# Mutating a nanobody against an acyl dehydratase

The target is an acyl dehydratase from Sphingomonadales.

Target sequence: MDDILYFEDIEIGDSFAFGPLTVSREETIAFATEFDAQPFHLSDEAAATTHFATLSASGWHTTALFMKMFVTEMQKNPGRQAASLGAIGVDELRWLRPLRPDDTLRGTSEVIDKKASQSRPEMGIVRSKVTILNQDDQPVLTMIPIAMWRTRPV

Starting nanobody, numbered sequentially along the chain: QVQLQESGGGLVQAGESLRLSCAASGGTEVLNLLGWFRQAPGKEREFVASINGGNGKTYAMDFVKGRFTISRDNSKNTLYLQMNSLKPEDTAVYYCAANSMFFRPLLESSYLYWGQGTQVTVSS

Computed backbone of the complex, before any changes:
């Protein structure tokens, strides 16, 4: 049996768990320095005068950590990505809670919708609800990636 | 690396019950695919039941439906198989298996981690 996951093999309710991953202070500052150098992402002192209160990671860093955890876990399942055509976007991205240095993240993805493409019968669209949780099981991020998947060759 | 260990097997009379347990240890990942397989002497290993860790939905083969119940205890990271009304044809080595990805739960290839098995013997 071949392990390639084609569009037809994906069912609503299919799910994927990934992580854990712990984020260091050094990683938090390094990402923000390069990509989101707002003061409250760079030091506790700067954050203290804001509603963040202490150093927090960029929301974009949390979003990138989703991909890191997802890809790391997917690589344990060879062939699963062979029919993936990548994502075309993300719906409803929300940064629900600050991510702090030394927080441990984990995530889940659940397929909530699938739709065959009328104009491109060689592919379909899958929408999945992603939730990223901290060590206290509190949501830090939610979003709905929109992924393209190849249909099974005839 | 995740390691799975079954327990609760043994010798029972037809009509009796057993509860199998599977403890996960040695890894840190959440397991969204959890299942039981069995292998009778001289036969291929076959799917028995699974649970989707993301939504709690369960799947079971017709030959055990109504008799076997799969469940999990998230607080103990333990998977269970409650086996009621056991028959001699249920005699097999029972394996727990898991993966972080829930898809195609009937296929052995969907499971990355496997226990070493526990013997269940049902005498008439």
């Amino acid at each position: 049996m071949d392990d390639i996951l084609y569009f037809e093999d994906i069912e609503i309710g299919d799910s994927f768990a990934f992580g854990p991953l712990t984020v260091s202070r050094e990683e938090t500052i390094a990402f923000a320095t390069e990509f989101d150098a707002q003061p409250f992402h760079l030091s506790d002192e700067a954050a203290a005068t804001t509603h963040f209160a202490t150093l927090s990671a960029s929301g974009w860093h949390t979003t990138a950590l989703f991909m890191k955890m997802f890809v790391t876990e997917m690589q344990k399942n060879p062939g699963r990505q062979a029919a993936s055509l990548g994502a075309i976007g993300v719906d409803e991205l929300r940064w629900l809670r600050p991510l702090r240095p030394d927080d441990t993240l984990r995530g889940t993805s659940e397929v909530i919708d699938k739709k065959a493409s009328q104009s491109r019968p060689e592919m379909g669209i899958v929408r999945s609800k992603v939730t990223i949780l901290n060590q206290d099981d509190q949501p830090v991020l939610t979003m709905i990636p929109i992924a393209m998947w190849r249909t099974r060759p005839v | 690396q995740v390691q799975l260990q079954e327990s609760g097997g043994g010798l029972v009379q037809a009509g009796e019950s057993l509860r199998l347990s599977c403890a996960a240890s040695g890894g840190t990942e959440v397991l969204n695919l959890l299942g039981w397989f069995r292998q009778a002497p001289g036969k291929e290993r076959e799917f028995v039941a699974s649970i989707n860790g993301g939504n709690g939905k369960t799947y079971a083969m017709d030959f055990v439906k109504g008799r076997f119940t799969i469940s999990r205890d998230n607080s103990k990271n333990t998977l269970y198989l409650q086996m009621n009304s056991l028959k001699p044809e249920d005699t097999a080595v029972y394996y727990c298996a898991a993966n972080s990805m829930f898809f195609r739960p009937l296929l052995e290839s969907s499971y990355l981690y496997w226990g070493q098995g526990t013997q269940v013997t049902v005498s008439s």

All structures and outcomes here are computational predictions, and none has been checked by experiment.

## Round 1: Lys57Arg

Lys57Arg, in the nanobody's CDR2 loop, is predicted to stabilize the complex. The lysine has no consistent contact with the target, and the arginine only grazes target Ile12, which hardly explains the gain. The benefit may be indirect, since nanobody Phe103 now packs against target Ile10 and Asp14. Arg57 enters the baseline, the best design so far.

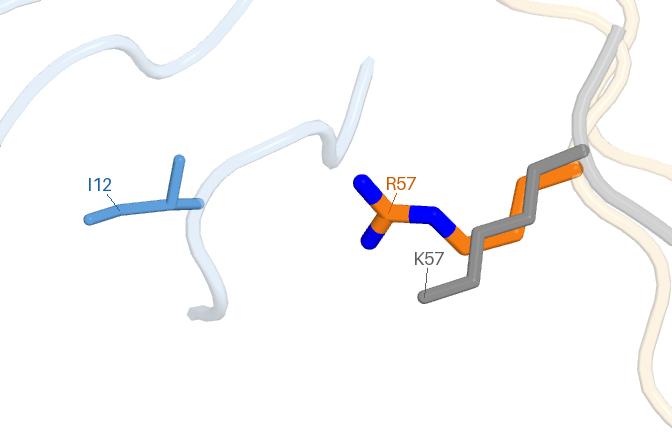
Lys57Arg beside target Ile12, with the old side chain in gray, the new one in orange and target residues in blue. Only one of the repeated predictions is pictured each time, with dashes for its possible hydrogen bonds; the discussion ignores those that don't recur across predictions.

## Round 2: Ser100Asp

With Ser100Asp in CDR3, predicted affinity falls sharply. The serine pairs backbone to backbone with target Ala17, and both rests against and hydrogen-bonds to target Glu73. The variant cannot be placed reliably, so its contacts are unknown. Aspartate is larger and would bring negative charge next to Glu73, and either change could be costly. Ser100 stays.

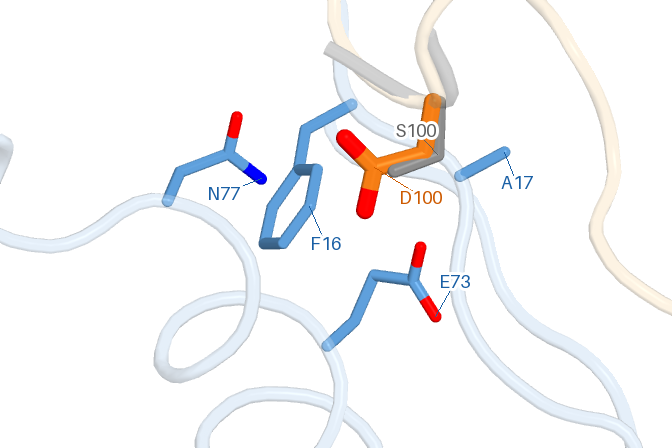
Ser100Asp laid onto the earlier design's pose, with target Phe16, Ala17, Glu73 and Asn77.

## Round 3: Ser100Phe

Ser100Phe is predicted to destabilize the complex severely, leaving the binding geometry uncertain. Phenylalanine is uncharged, so repulsion cannot account for both results at this position. Its ring cannot hydrogen-bond to target Glu73 and probably needs more room than the site offers. The baseline is unchanged.

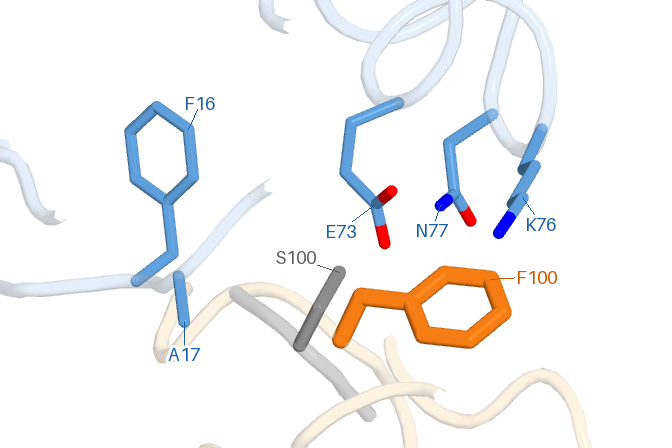
Ser100Phe with target Phe16, Ala17, Glu73, Lys76 and Asn77.

## Round 4: Met101Trp and Leu112Tyr

The modelled interaction gets much weaker when CDR3 receives Met101Trp and Leu112Tyr, and no dependable pose emerges. In the baseline, Met101 nestles among target Phe16, Met74, Asn77 and Arg80, while Leu112 lies against target Lys76. Rigid aromatic rings may fit these surfaces poorly, especially where flexible methionine adapts to several neighbors. Either mutation could be responsible, and both are dropped.

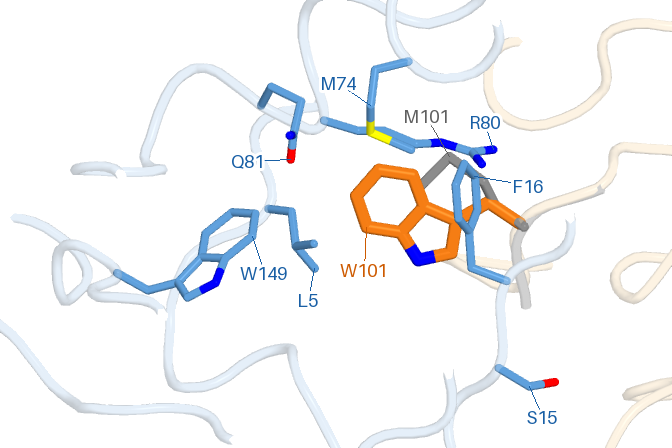
Met101Trp with nearby target residues, including Phe16, Met74 and Arg80.

## Round 5: Ser100Thr

Ser100Thr brings a steep fall in predicted affinity, again without a trustworthy pose. Threonine retains the hydroxyl that could bond to target Glu73 and adds just a methyl group. Taken with aspartate and phenylalanine, this suggests that space is the shared problem: even a small branch may disturb the backbone pairing with target Ala17. Serine remains.

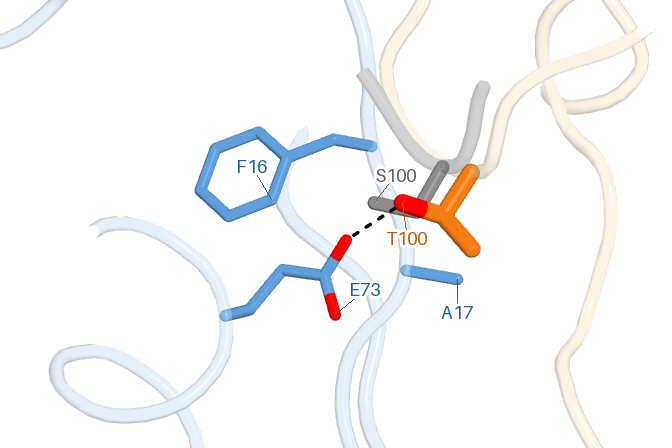
Ser100Thr with target Phe16, Ala17 and Glu73.

## Round 6: Ser110Ala

Ser110Ala, in CDR3, leaves predicted affinity essentially unchanged. Serine and alanine both just brush target Arg80, so the hydroxyl appears to contribute little in this design. The baseline keeps serine.

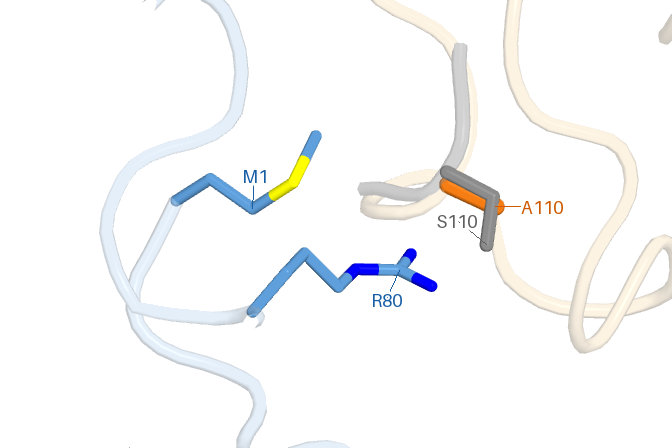
Ser110Ala with target Met1 and Arg80.

## Round 7: Glu29Pro and Ser109Ala

Together, Glu29Pro in CDR1 and Ser109Ala in CDR3 are predicted to destabilize the complex. Proline packs against target Glu73 and removes the like-charge pairing there, but forfeits the salt bridge from Glu29 to target Lys76. Ala109 loses serine's hydrogen bond to target Asp3, though its backbone bonds to target Arg80. Nanobody Phe103 also loses its packing on target Ile10 and Asp14. The losses seem to outweigh the gains, but neither mutation can be singled out, and neither is kept.

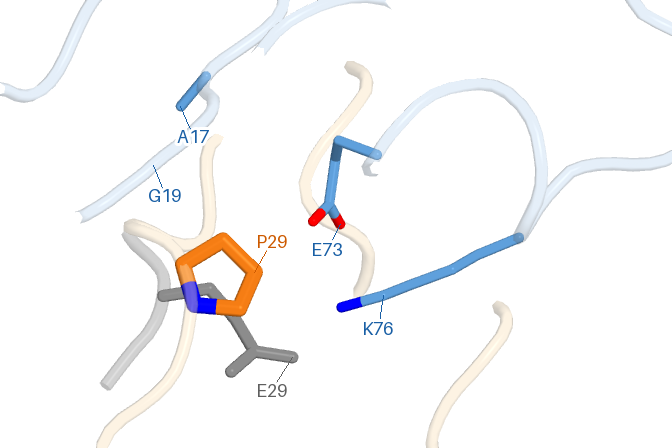
Glu29Pro with target Ala17, Gly19, Glu73 and Lys76.

## Round 8: Ser109Asn

Ser109Asn makes the modelled interaction far weaker, and the nanobody's placement becomes doubtful. Asparagine can donate hydrogen bonds, but its longer amide may not reproduce serine's bond to target Asp3. Along with the previous round, this hints that a short hydroxyl side chain suits the position. Ser109 is retained.

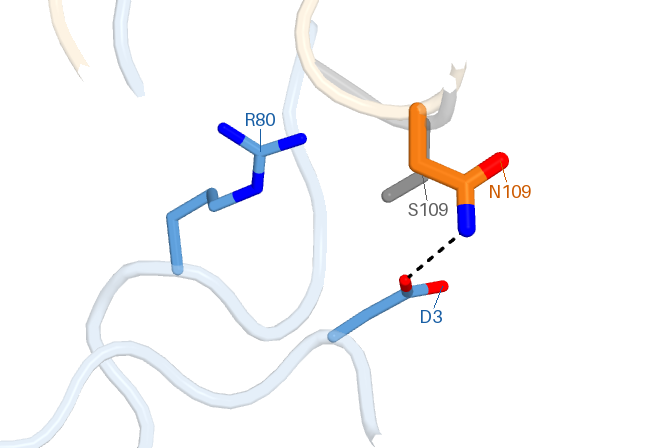
Ser109Asn with target Asp3 and Arg80.

## Round 9: Phe102Thr

Predicted affinity rises with Phe102Thr in CDR3. Phenylalanine lies against target Asp14 and Ser15 and pairs with the Ser15 backbone. Threonine preserves that pairing and the packing on Ser15, while adding hydrogen bonds to Asp14 and the Ser15 backbone. A hydroxyl plausibly suits this polar stretch of strand better than a hydrophobic ring does.

Elsewhere, nanobody Arg104 gains a hydrogen bond to the backbone of target Asp2, and nanobody Asn52 loses its bond to Ser15. Thr102 joins Arg57 in the baseline.

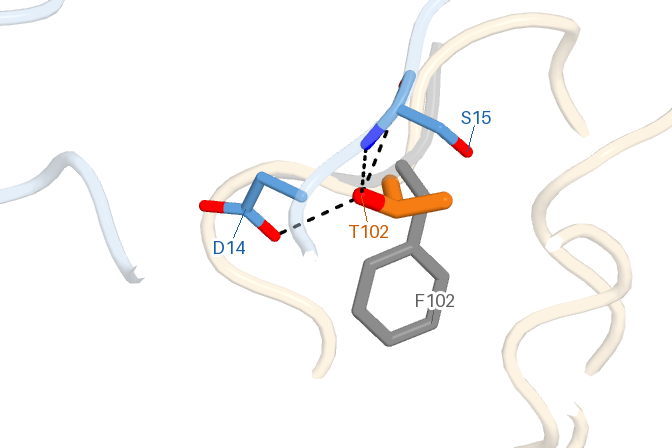
Phe102Thr with target Asp14 and Ser15.

## Round 10: Arg104Lys

The modelled interaction is about as strong after Arg104Lys in CDR3. Both side chains pack against target Leu5 and Asp9, and both sit near the like charge of target Arg152. Lysine gives up the bond to the Asp2 backbone but forms a salt bridge with Asp9. Meanwhile, nanobody Tyr59 bonds to target Glu11, and nanobody Met101 loses its packing on target Arg80. These exchanges apparently balance, and arginine stays.

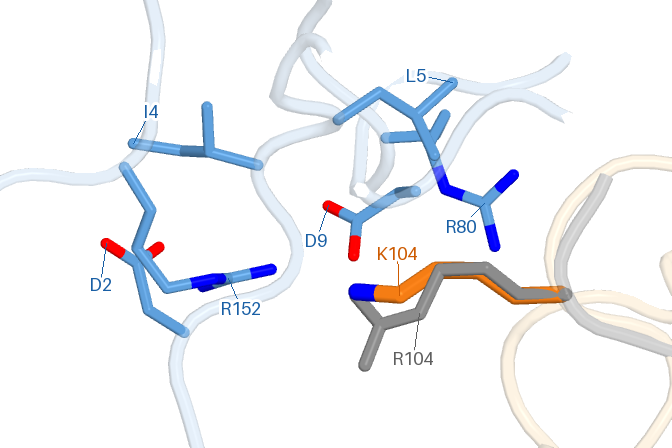
Arg104Lys with target Asp2, Ile4, Leu5, Asp9, Arg80 and Arg152.

## Round 11: Gly54Phe and Thr102Val

Combining Gly54Phe in CDR2 with Thr102Val is predicted to destabilize the complex greatly, and yields no reliable pose. Gly54 only skims target Ser15, so a ring there introduces considerable bulk. Valine resembles threonine in shape but cannot make its side-chain hydrogen bonds to the target strand. Lacking a hydroxyl is unlikely to be the whole explanation, because Phe102 was tolerated. The effects cannot be separated, and both mutations are discarded.

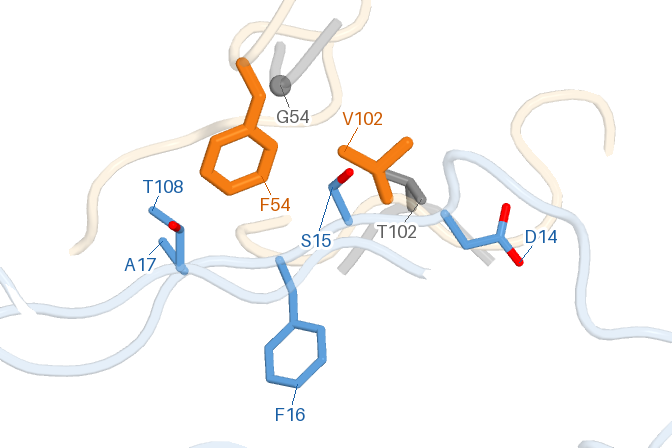
Thr102Val and Gly54Phe with target Asp14, Ser15, Phe16, Ala17 and Thr108.

## Round 12: Gly54Leu

Gly54Leu has no appreciable effect on predicted affinity. Leucine packs against target Ser15 and Glu110, and nanobody Tyr59 and Met101 pick up contacts with target Glu11 and Met74, respectively. Extra contact evidently need not improve a design. The room for leucine casts some suspicion on Val102 in the previous round, although phenylalanine could behave differently here. Gly54 stays.

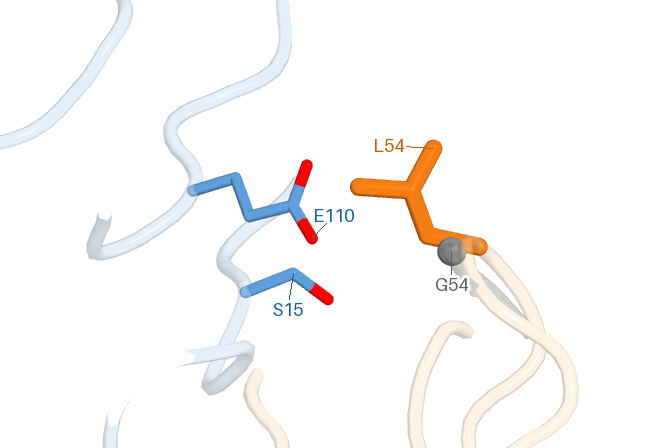
Gly54Leu with target Ser15 and Glu110.

## Round 13: Gly53Ala and Leu106Arg

The modelled interaction gets stronger with Gly53Ala in CDR2 and Leu106Arg in CDR3. Neither position holds a lasting contact with the target, before or after. Instead, nanobody Val30, Asn32 and Ser100 gain packing on target Phe18, Ala17 and Phe16, respectively. Nanobody Thr28 leaves target Pro20, and Arg104 loses its bond to the Asp2 backbone.

Alanine might restrict its loop's flexibility, and arginine might complement the acidic target surface from a distance, but the contacts establish neither explanation. Both mutations enter the baseline, with the credit undivided.

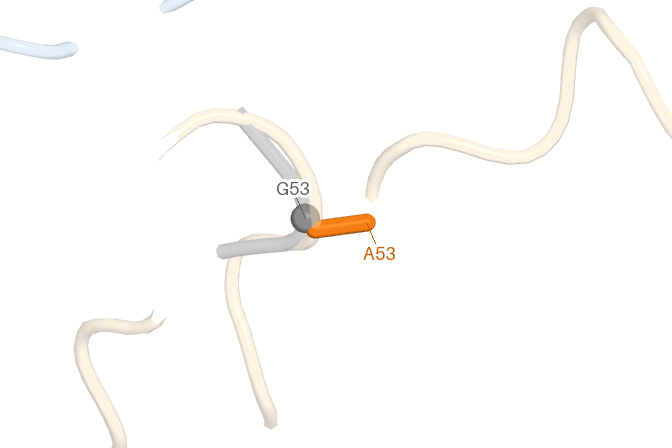
Gly53Ala, with no target residue close enough to be drawn.

## Round 14: Arg104Lys

On this updated baseline, Arg104Lys again leaves predicted affinity about level. Arginine now forms salt bridges with target Asp3 and Asp9. Lysine keeps the Asp9 bridge and the packing on Leu5 and Asp9, but trades the Asp3 bridge for a hydrogen bond to the target's Ile4 backbone. It also lies near target Arg80 as well as Arg152. Either long, positive side chain seems adequate, and Arg104 is retained.

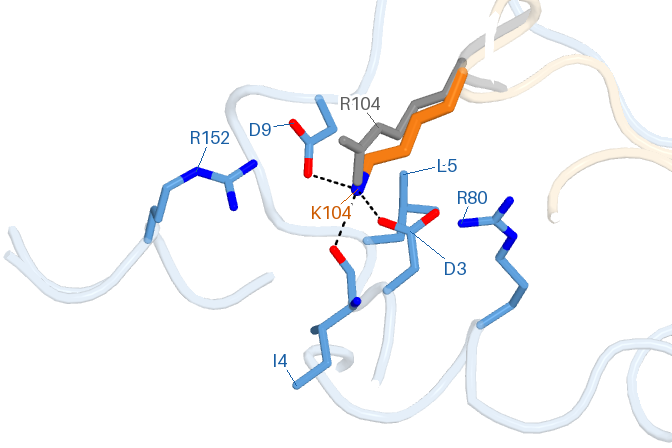
Arg104Lys with target Asp3, Ile4, Leu5, Asp9, Arg80 and Arg152.

## Round 15: Asn55Pro and Thr102Ile

Predicted affinity falls heavily with Asn55Pro in CDR2 plus Thr102Ile, and the pose is too uncertain to interpret. Asn55 hydrogen-bonds to the backbone of target Gly13, whereas proline cannot donate such a bond and constrains the loop. Isoleucine, like valine, may be a poor fit because it presents a nonpolar branch where threonine offers a hydroxyl to target Asp14 and Ser15. Neither replacement at 102 was tried alone, so this remains tentative. The baseline stands.

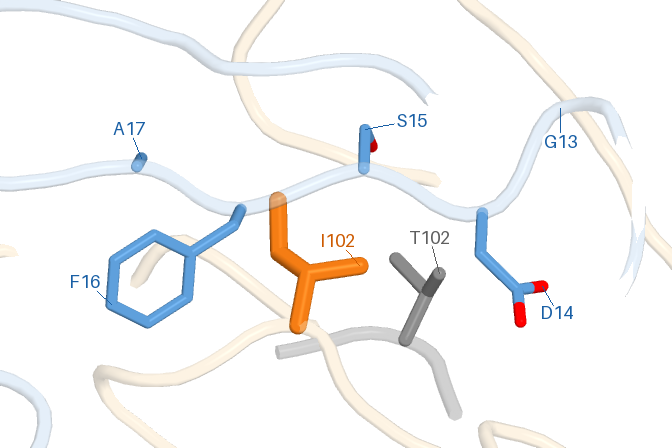
Thr102Ile with target Gly13, Asp14, Ser15, Phe16 and Ala17.

## Round 16: Phe103Leu and Ser110Gln

The CDR3 pair Phe103Leu and Ser110Gln makes the modelled interaction much weaker. Leucine touches the same target residues as phenylalanine, namely Leu5, Ile10 and Asp14, but may fill the space less well. Ser110 hydrogen-bonds to target Arg80 in this baseline, while glutamine only brushes target Asp3 and Leu5. Nanobody Arg104 also loses its salt bridge to Asp3. Either mutation could drive the decline, and neither is adopted.

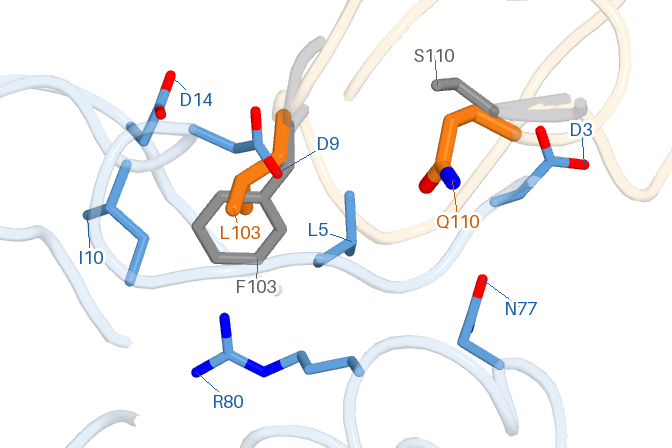
Phe103Leu and Ser110Gln with nearby target residues, including Asp3, Leu5, Ile10, Asp14 and Arg80.

## The resulting nanobody

The best design is the baseline from round 13, carrying Gly53Ala, Lys57Arg, Phe102Thr and Leu106Arg. It is predicted to bind far more strongly than the starting nanobody, and its interface is modelled with confidence.

Final sequence: QVQLQESGGGLVQAGESLRLSCAASGGTEVLNLLGWFRQAPGKEREFVASINAGNGRTYAMDFVKGRFTISRDNSKNTLYLQMNSLKPEDTAVYYCAANSMTFRPRLESSYLYWGQGTQVTVSS

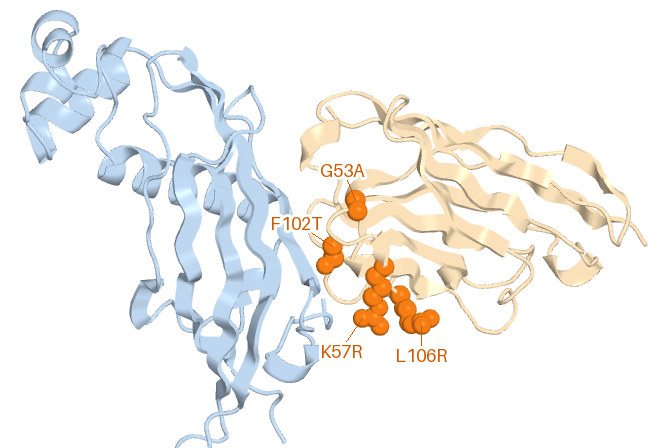
The final complex, with the target in pale blue, the nanobody in pale orange and side chains that differ from the start as orange spheres.

## What this target wants from a binder

The predictions favor a CDR3 that pairs its backbone with the target strand at Ser15 and Ala17. Nanobody position 100 prefers a small serine bonded to target Glu73, and position 102 a threonine bonded to target Asp14 and Ser15. Hydrophobic packing comes from flexible Met101 against target Phe16 and Met74, and aromatic Phe103 against target Leu5 and Ile10, though neither was varied alone. Position 104 accepts arginine or lysine near target Asp9, and position 109 favors serine facing target Asp3.

Around this core, nanobody Val30 and Asn32 contact the same strand, and Asn52 and Asn55 bond to the target's Gly13 backbone. Nanobody Asn99, Ser110 and Leu112 meet target Asn77, Arg80 and Lys76, respectively. Arg57 and the Ala53–Arg106 combination are favored despite making little or no direct contact.

The predictions argue most clearly against enlarging Ser100 or putting asparagine at 109. From paired mutations, they also suggest caution with valine or isoleucine at 102, bulky aromatics at 54, 101 and 112, proline at 29 or 55, leucine at 103, alanine at 109 and glutamine at 110.